Client: The target is 3-hydroxyacyl-ACP dehydratase from Terrimonas ferruginea: MLSNDFFFLSAVQSAEAAVTAEVRFNADHAIFQGHFPGQPVVPGVCMLQLIKEIVEQQTVKTLFMQEAPLCKFLSVIDPLKTPKVTAQVHYTNDEARYQVNATLSEGETTFLKLKAVLVPEN

The starting binder, 70 residues long, is: MEAYAFVFERDTEAAVLYKEDGPDLDVEVEVLYGDKLIIINFRAKGKLTKKRLKRIARRAYRKAKRIFEQ

Here is the predicted structure of the unmutated complex.
Amino acid sequence: MLSNDFFFLSAVQSAEAAVTAEVRFNADHAIFQGHFPGQPVVPGVCMLQLIKEIVEQQTVKTLFMQEAPLCKFLSVIDPLKTPKVTAQVHYTNDEARYQVNATLSEGETTFLKLKAVLVPEN
Amino acid sequence: MEAYAFVFERDTEAAVLYKEDGPDLDVEVEVLYGDKLIIINFRAKGKLTKKRLKRIARRAYRKAKRIFEQ
Repeated sequence: MLSNDFFFLSAVQSAEAAVTAEVRFNADHAIFQGHFPGQPVVPGVCMLQLIKEIVEQQTVKTLFMQEAPLCKFLSVIDPLKTPKVTAQVHYTNDEARYQVNATLSEGETTFLKLKAVLVPEN
Repeated sequence: MEAYAFVFERDTEAAVLYKEDGPDLDVEVEVLYGDKLIIINFRAKGKLTKKRLKRIARRAYRKAKRIFEQ
């Protein structure tokens, strides 16, 4: 779990299975020591995990990312230069499968564009 | 940059990121086990099919499991 450790959410606004949140990264996190020394970069897998955790918090479910048919890392996030990004997450429930469309962005820069399928742990 | 995501267990996910580097592909496998990250870099030839991507991710997951569960 990365929430309240690797990243922090604020200004969470949700309506009809859509969520907008401000994401602030913990630039002192041990992950950045290895990724990369002298030049911290938010790992792609950490961006996927934070989207999943946002949906888990909204649905109050434990979910697994079964697949990500669209996953594009369009720009690098340097947490020292861009300490905050906006997450926009839309999810729909279709027979206990969550179809998720999400972006991470700041201003006009898009860092992540994701389409994923999340499934409950049962 | 293109990526493929896998989830193996509750707190373990893998992403396989790849980009062209001349005639080859630079591949980075990122495995998140809880809040711990393992990165494996290698070069690949040819096309990374979904089948190859799944195999690459599965091997990286097994490696991460051995490292963190010892």

Consultant: Every structure and binding effect here is a computer prediction, not a measurement.

Client: I'm thinking about E30Q for the binder. E30, on strand 3, rests against target P43 and V45 and hydrogen-bonds to the backbone of G44 and V45. Worth it?

Consultant: Not for binding; little change is expected. Glutamine keeps those contacts, and binder L32 picks up target C46. A similar shape seems to suffice in this candidate. The starting design remains the baseline.

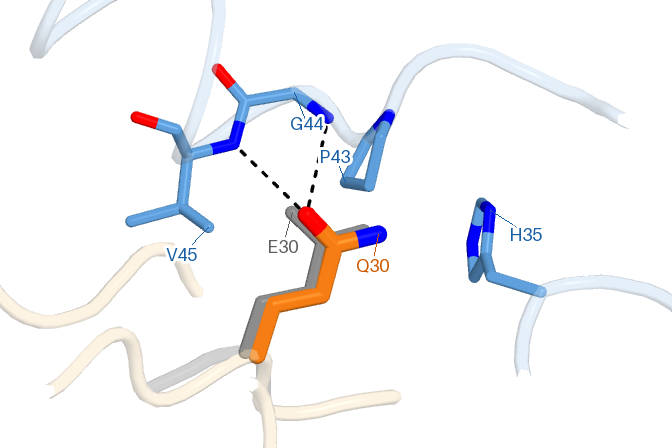
E30Q beside target H35, P43, G44 and V45, with the old side chain gray, the new one orange and target residues blue. Only one of the repeated predictions is pictured each time, with dashes for its possible hydrogen bonds; a bond that most other predictions lack is treated as absent in the text.

Client: State whether E13Y is favourable or unfavourable. E13, on strand 2, forms a salt bridge with target K52.

Consultant: Neither; it is predicted to be neutral, so the baseline stands. Tyrosine lies against target V45, L48, Q49 and M65 and hydrogen-bonds to Q49, while binder D11 takes over the K52 bridge. Binder R10, A15 and L32 each lose a contact, which may offset the gains.

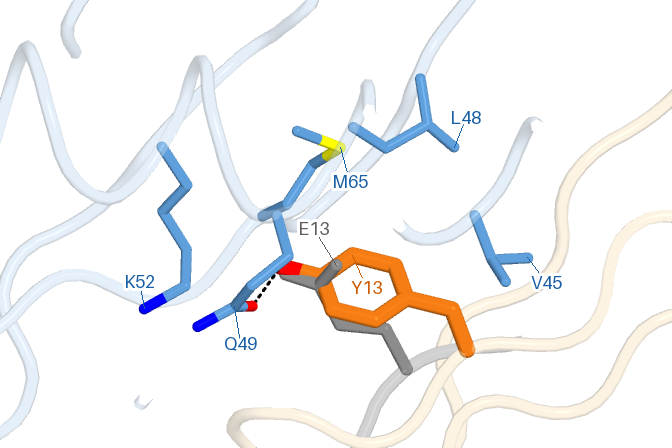
E13Y with target V45, L48, Q49, K52 and M65.

Client: Could you say whether F6I/A14K is favourable? F6, on strand 1, has no steady target contact, and A14, on strand 2, only grazes target V45.

Consultant: No, it is predicted to be strongly unfavourable and is dropped. No reliable bound arrangement emerges. Isoleucine might disturb the binder's fold, or lysine might crowd the interface, but their effects can't be separated.

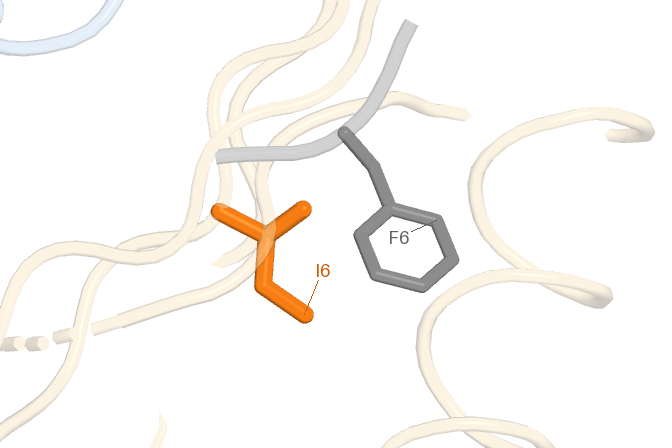
F6I overlaid on the baseline's pose, with no target residue near enough to draw.

Client: Is E13L worth trying, in place of the glutamate that pairs with target K52?

Consultant: Probably, yes. A gain in binding is predicted, and this becomes the baseline. Leucine nestles against target L48, Q49 and M65. Covering that largely nonpolar patch appears to be worth more than the salt bridge.

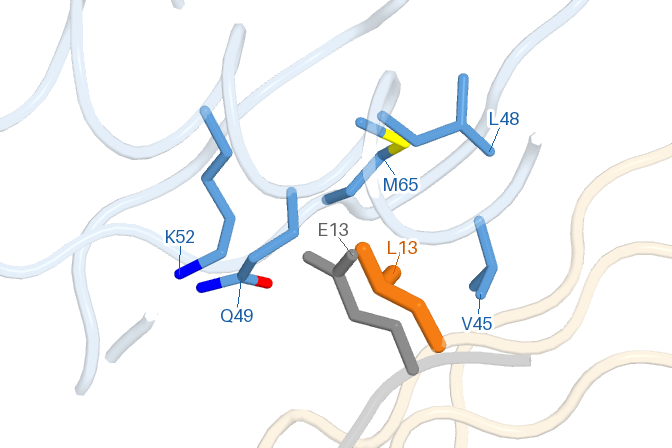
E13L with target V45, L48, Q49, K52 and M65.

Client: Then give me a verdict on L13F, replacing that leucine against target L48, Q49 and M65.

Consultant: Unfavourable in the predictions, so leucine stays. Phenylalanine touches target V45, Q49, K52 and M65 but misses L48. As with tyrosine, binder A15 loses target V45 and binder L32 loses target L2, suggesting that a ring here displaces neighbouring contacts.

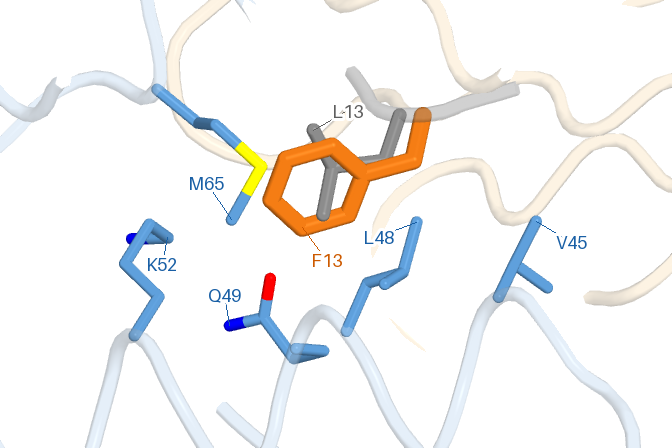
L13F with target V45, L48, Q49, K52 and M65.

Client: Would E30R be favourable? The glutamate there bonds to the backbone of target G44 and V45.

Consultant: No, a large loss is predicted, with no dependable pose, and E30 is kept. Those target residues begin a helix, where exposed backbone NH groups typically welcome hydrogen-bond acceptors and negative charge. Arginine offers neither and is longer, which probably explains it.

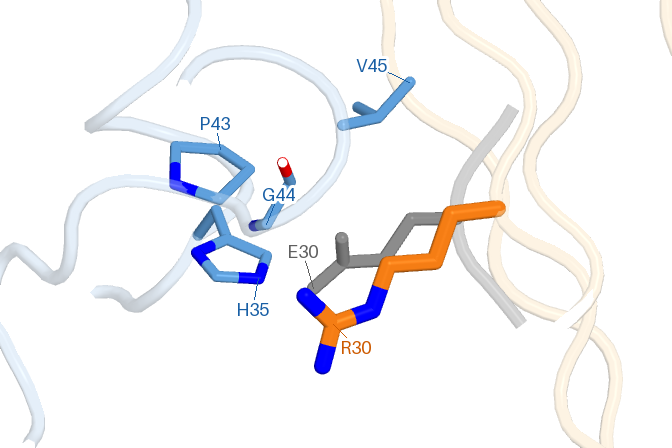
E30R with target H35, P43, G44 and V45.

Client: I'm considering M1E. Binder M1, on strand 1, just brushes target K72 and F73. Worth it?

Consultant: Not for binding; no real change is expected, and M1 stays. The new residue makes a backbone-to-backbone hydrogen bond with target F73. Such a bond needs no particular side chain, which may be why the swap matters little.

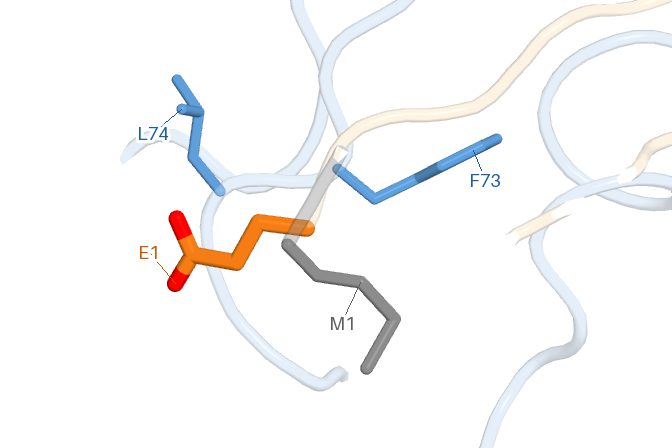
M1E with target F73 and L74.

Client: State how A14P affects binding. The alanine makes only glancing contact with target V45.

Consultant: Very unfavourably, by prediction: no convincing complex forms, so alanine stays. Proline lacks a backbone NH and bends strands, so it may distort strand 2 between binder L13 and A15, both of which touch the target.

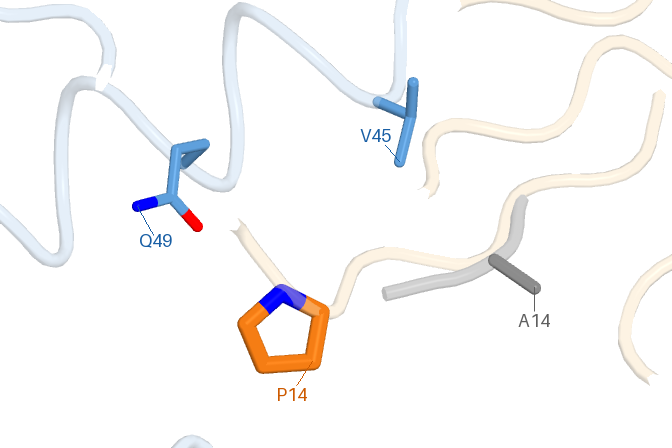
A14P overlaid on the baseline's pose, with target V45 and Q49.

Client: Could you say whether E30L is favourable? E30 has both packing against target P43 and V45 and its backbone hydrogen bonds.

Consultant: No, weaker binding is predicted, and the baseline holds. Leucine preserves the packing but cannot make the bonds to target G44 and V45. Nonpolar contact alone seems insufficient here.

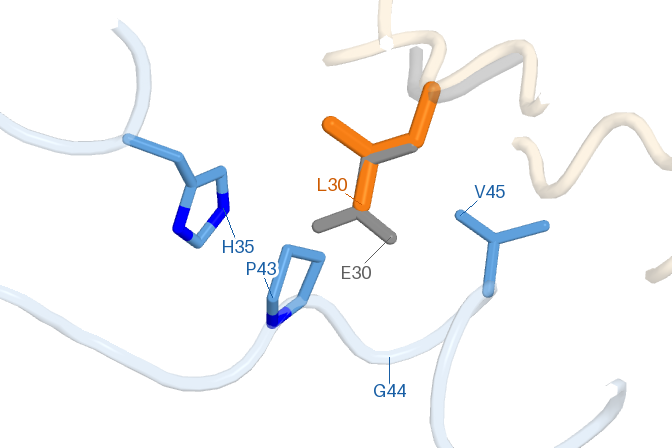
E30L with target H35, P43, G44 and V45.

Client: What about D24Y/I39V? D24, on strand 3, has no lasting target contact, and I39, on strand 4, leans on target H35. Worth it?

Consultant: Probably, yes. Binding is predicted to improve, and both edits join the baseline. Y24 stays clear of the target and the smaller V39 still meets H35. The contacts don't explain the gain, and neither edit can be credited alone.

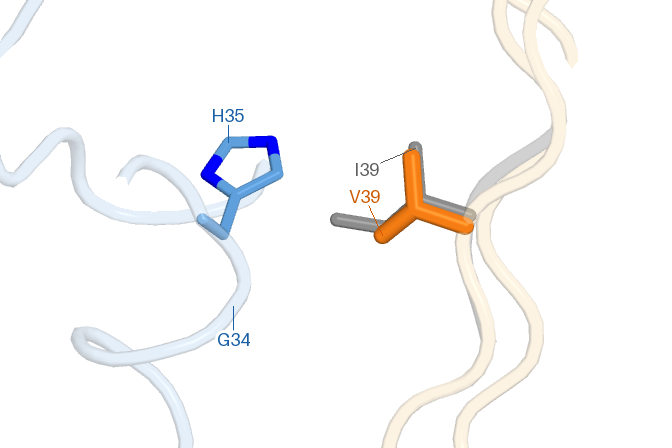
I39V with target G34 and H35.

Client: State whether A3G is favourable or unfavourable. A3, on strand 1, sits against target F73.

Consultant: Favourable, according to the predictions, so it is carried forward. Glycine gives up that contact and forms a backbone hydrogen bond with target C71. Removing the methyl group plausibly lets the two strands approach and pair.

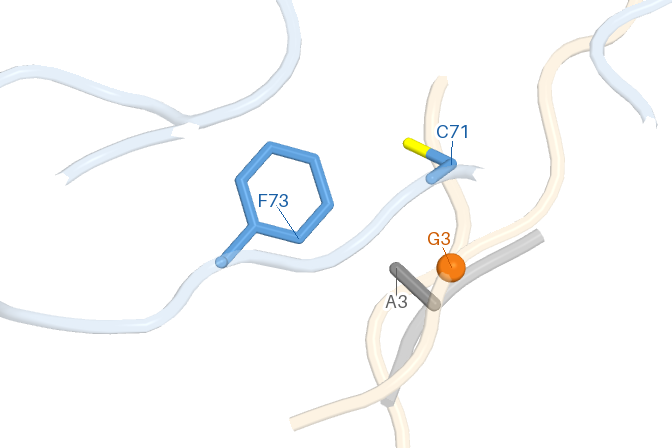
A3G with target C71 and F73.

Client: Would E30Q be favourable on the present baseline? E30 still holds target P43, G44 and V45.

Consultant: No, this time a large loss is predicted, so E30 stays. Glutamine shows the same packing and hydrogen bonds, so the contacts don't account for it. The charge may matter more in this version of the binder; an edit that looks neutral in one background need not in another.

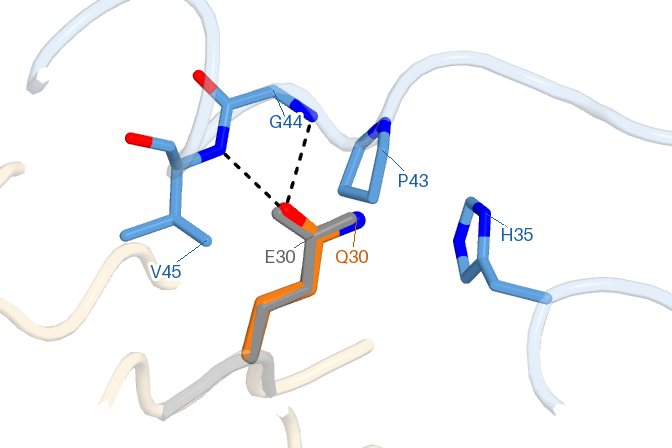
E30Q with target H35, P43, G44 and V45.

Client: I'm thinking about E69N, in the binder's helix, where E69 has no steady contact with the target. Worth it?

Consultant: Probably not; binding is predicted to fall, and the edit is left out. Asparagine makes no contact either. Binder R10 gains a salt bridge with target E121, while binder D11 loses target K52 and F64. Any effect is presumably indirect.

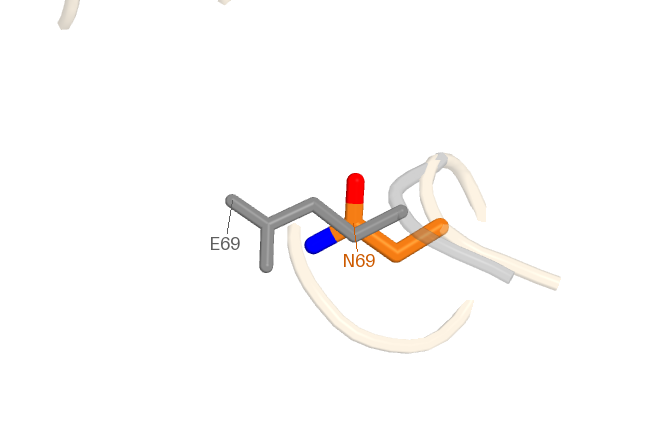
E69N, with no target residue near enough to draw.

Client: Give me a verdict on L37Y. L37, on strand 4, fits against target I31, H35 and P43.

Consultant: Unfavourable, as modelled, so leucine remains. Tyrosine keeps those partners, reaches V45 and hydrogen-bonds to H35, and binder R10 engages target E121. But binder L13 loses target M65, and binder D11 loses K52 and F64. The larger ring may shift the binder, improving one spot at the expense of others.

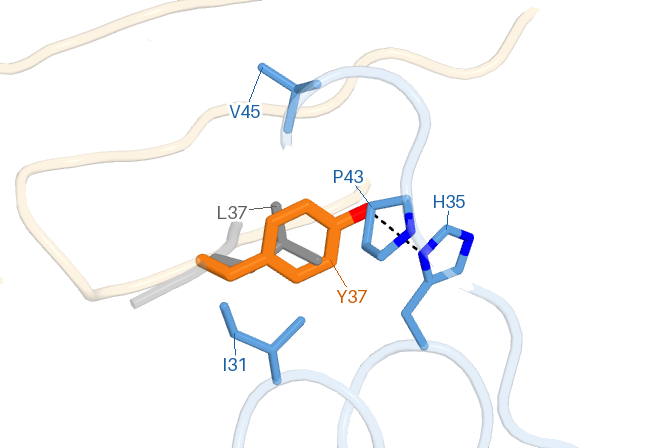
L37Y with target I31, H35, P43 and V45.

Client: Could you say whether D11G/D35N is favourable? D11, on strand 2, bridges to target K52 and touches F64, but lies near the like-charged E56. D35, in a loop, is close to target D5.

Consultant: Yes, it is predicted to be favourable, and the pair enters the baseline. G11 only skims target F64, while N35 hydrogen-bonds to target D5. Both edits remove an acid from beside a target acid, so reduced repulsion is a likely reason, though this candidate can't apportion the credit.

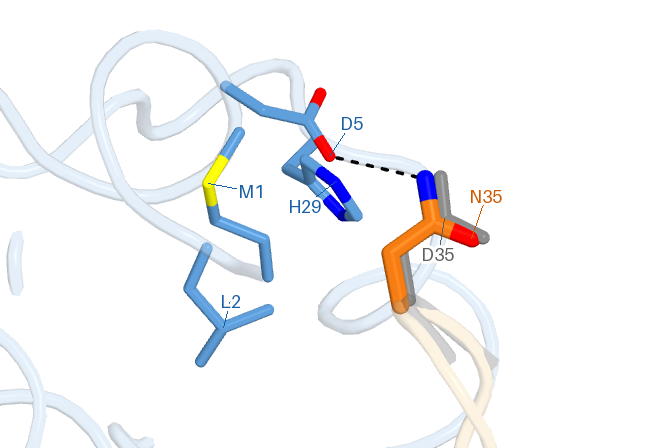
D35N with target M1, L2, D5 and H29.

Client: Is E30Q/R59K worth it? E30 bonds to the backbone of target G44 and V45, and R59, in the helix, has no steady target contact.

Consultant: Probably not; binding is predicted to fall sharply, so neither is kept. Q30 retains the contacts and K59 makes none. The previous E30Q result makes glutamine the suspect, but R59K may contribute.

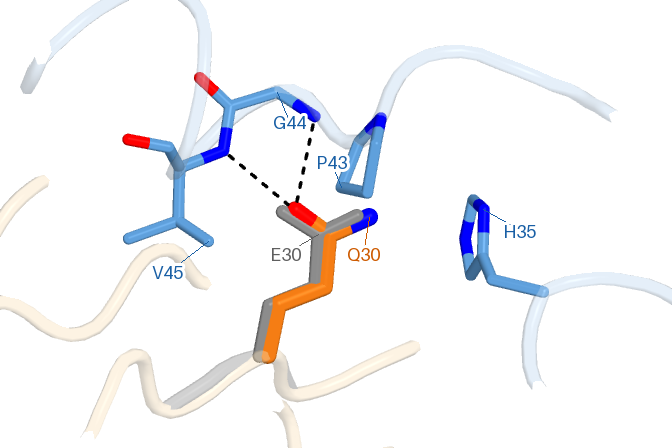
E30Q with target H35, P43, G44 and V45.

Client: State whether V7W is favourable or unfavourable. V7, on strand 1, rests on target M65.

Consultant: Strongly unfavourable in the predictions; valine stays. Tryptophan meets target F64 instead, and binder E2 loses target K72, although binder R10 gains a bridge to target E121. The bulky ring probably pushes strand 1 out of position.

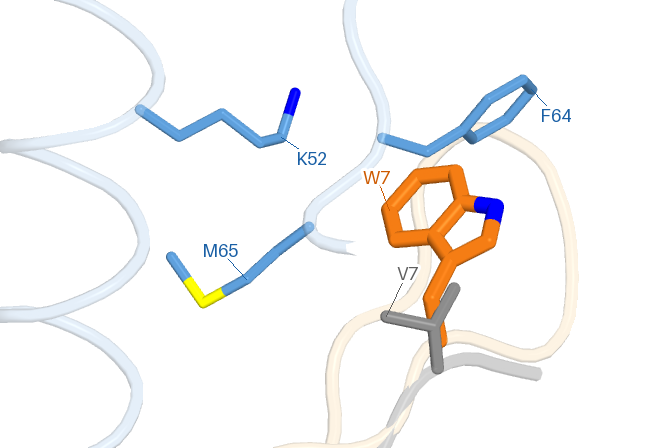
V7W with target K52, F64 and M65.

Client: Would G11D be favourable, restoring aspartate where glycine lightly touches target F64?

Consultant: No, binding is predicted to weaken, so G11 remains. The aspartate finds no steady partner, not even target K52. With N35 unchanged, this suggests glycine helps in its own right, perhaps through backbone flexibility or by removing an unhelpful charge.

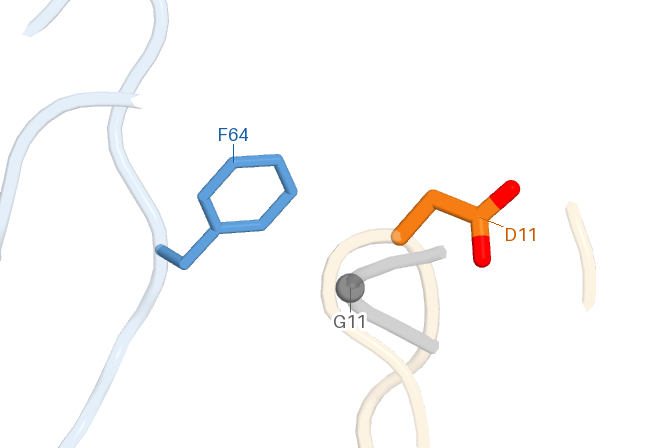
G11D with target F64.

Client: I'm thinking about E2R. E2, on strand 1, lies against target K72. Worth it?

Consultant: Probably not; a steep drop in binding is predicted, and E2 is kept. Arginine loses K72 and barely reaches target C71 and F73, while binder R10 gains target F64 and E121. A positive charge beside the lysine likely unsettles the strand pairing.

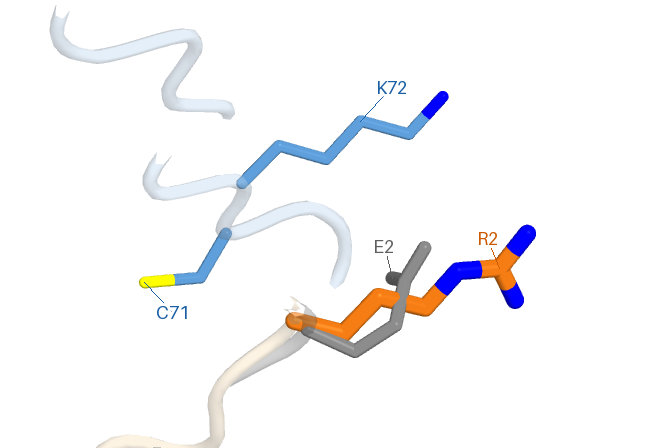
E2R with target C71 and K72.

Client: Which design comes out best overall?

Consultant: The one carrying A3G/D11G/E13L/D24Y/D35N/I39V. It is predicted to bind far better than the start, with a confidently modelled interface. Its sequence is: MEGYAFVFERGTLAAVLYKEDGPYLDVEVEVLYGNKLIVINFRAKGKLTKKRLKRIARRAYRKAKRIFEQ

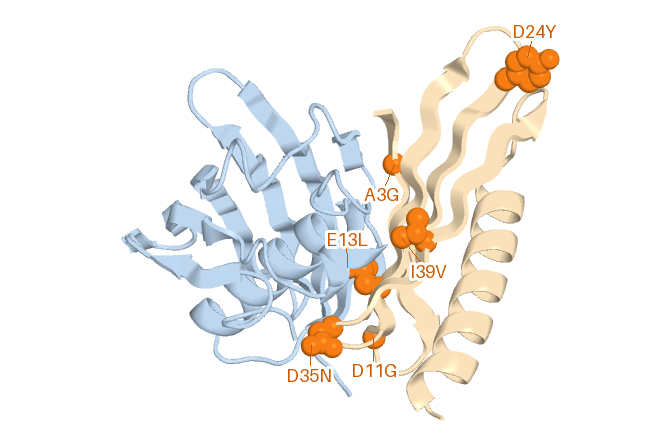
The final complex, with the target pale blue, the binder pale orange and side chains that differ from the start as orange spheres.

Client: What does this target want from a binder?

Consultant: The predictions favour glutamate at binder position 30, bonding to the backbone of target G44 and V45. Nonpolar residues surround it: binder L13 on target V45, L48, Q49 and M65, A15 on V45, L32 on L2, V45 and Q49, and L37 on I31, H35 and P43. Binder V39 and E28 also meet target H35.

Along the target's strand, they favour backbone pairing from binder positions 1 and 3 to F73 and C71, with glycine at 3 and glutamate at 2 beside K72. Binder V7 covers target M65, and L17 covers F73. Glycine is preferred to aspartate at 11, and a neutral asparagine at 35 appears to suit target D5, though its separate benefit is uncertain.

They argue against replacing E30, putting aromatic rings at 7, 13 or 37, proline at 14 or arginine at 2. Extra contacts from a larger side chain repeatedly come with losses elsewhere, so the predictions favour a modest side chain that fits.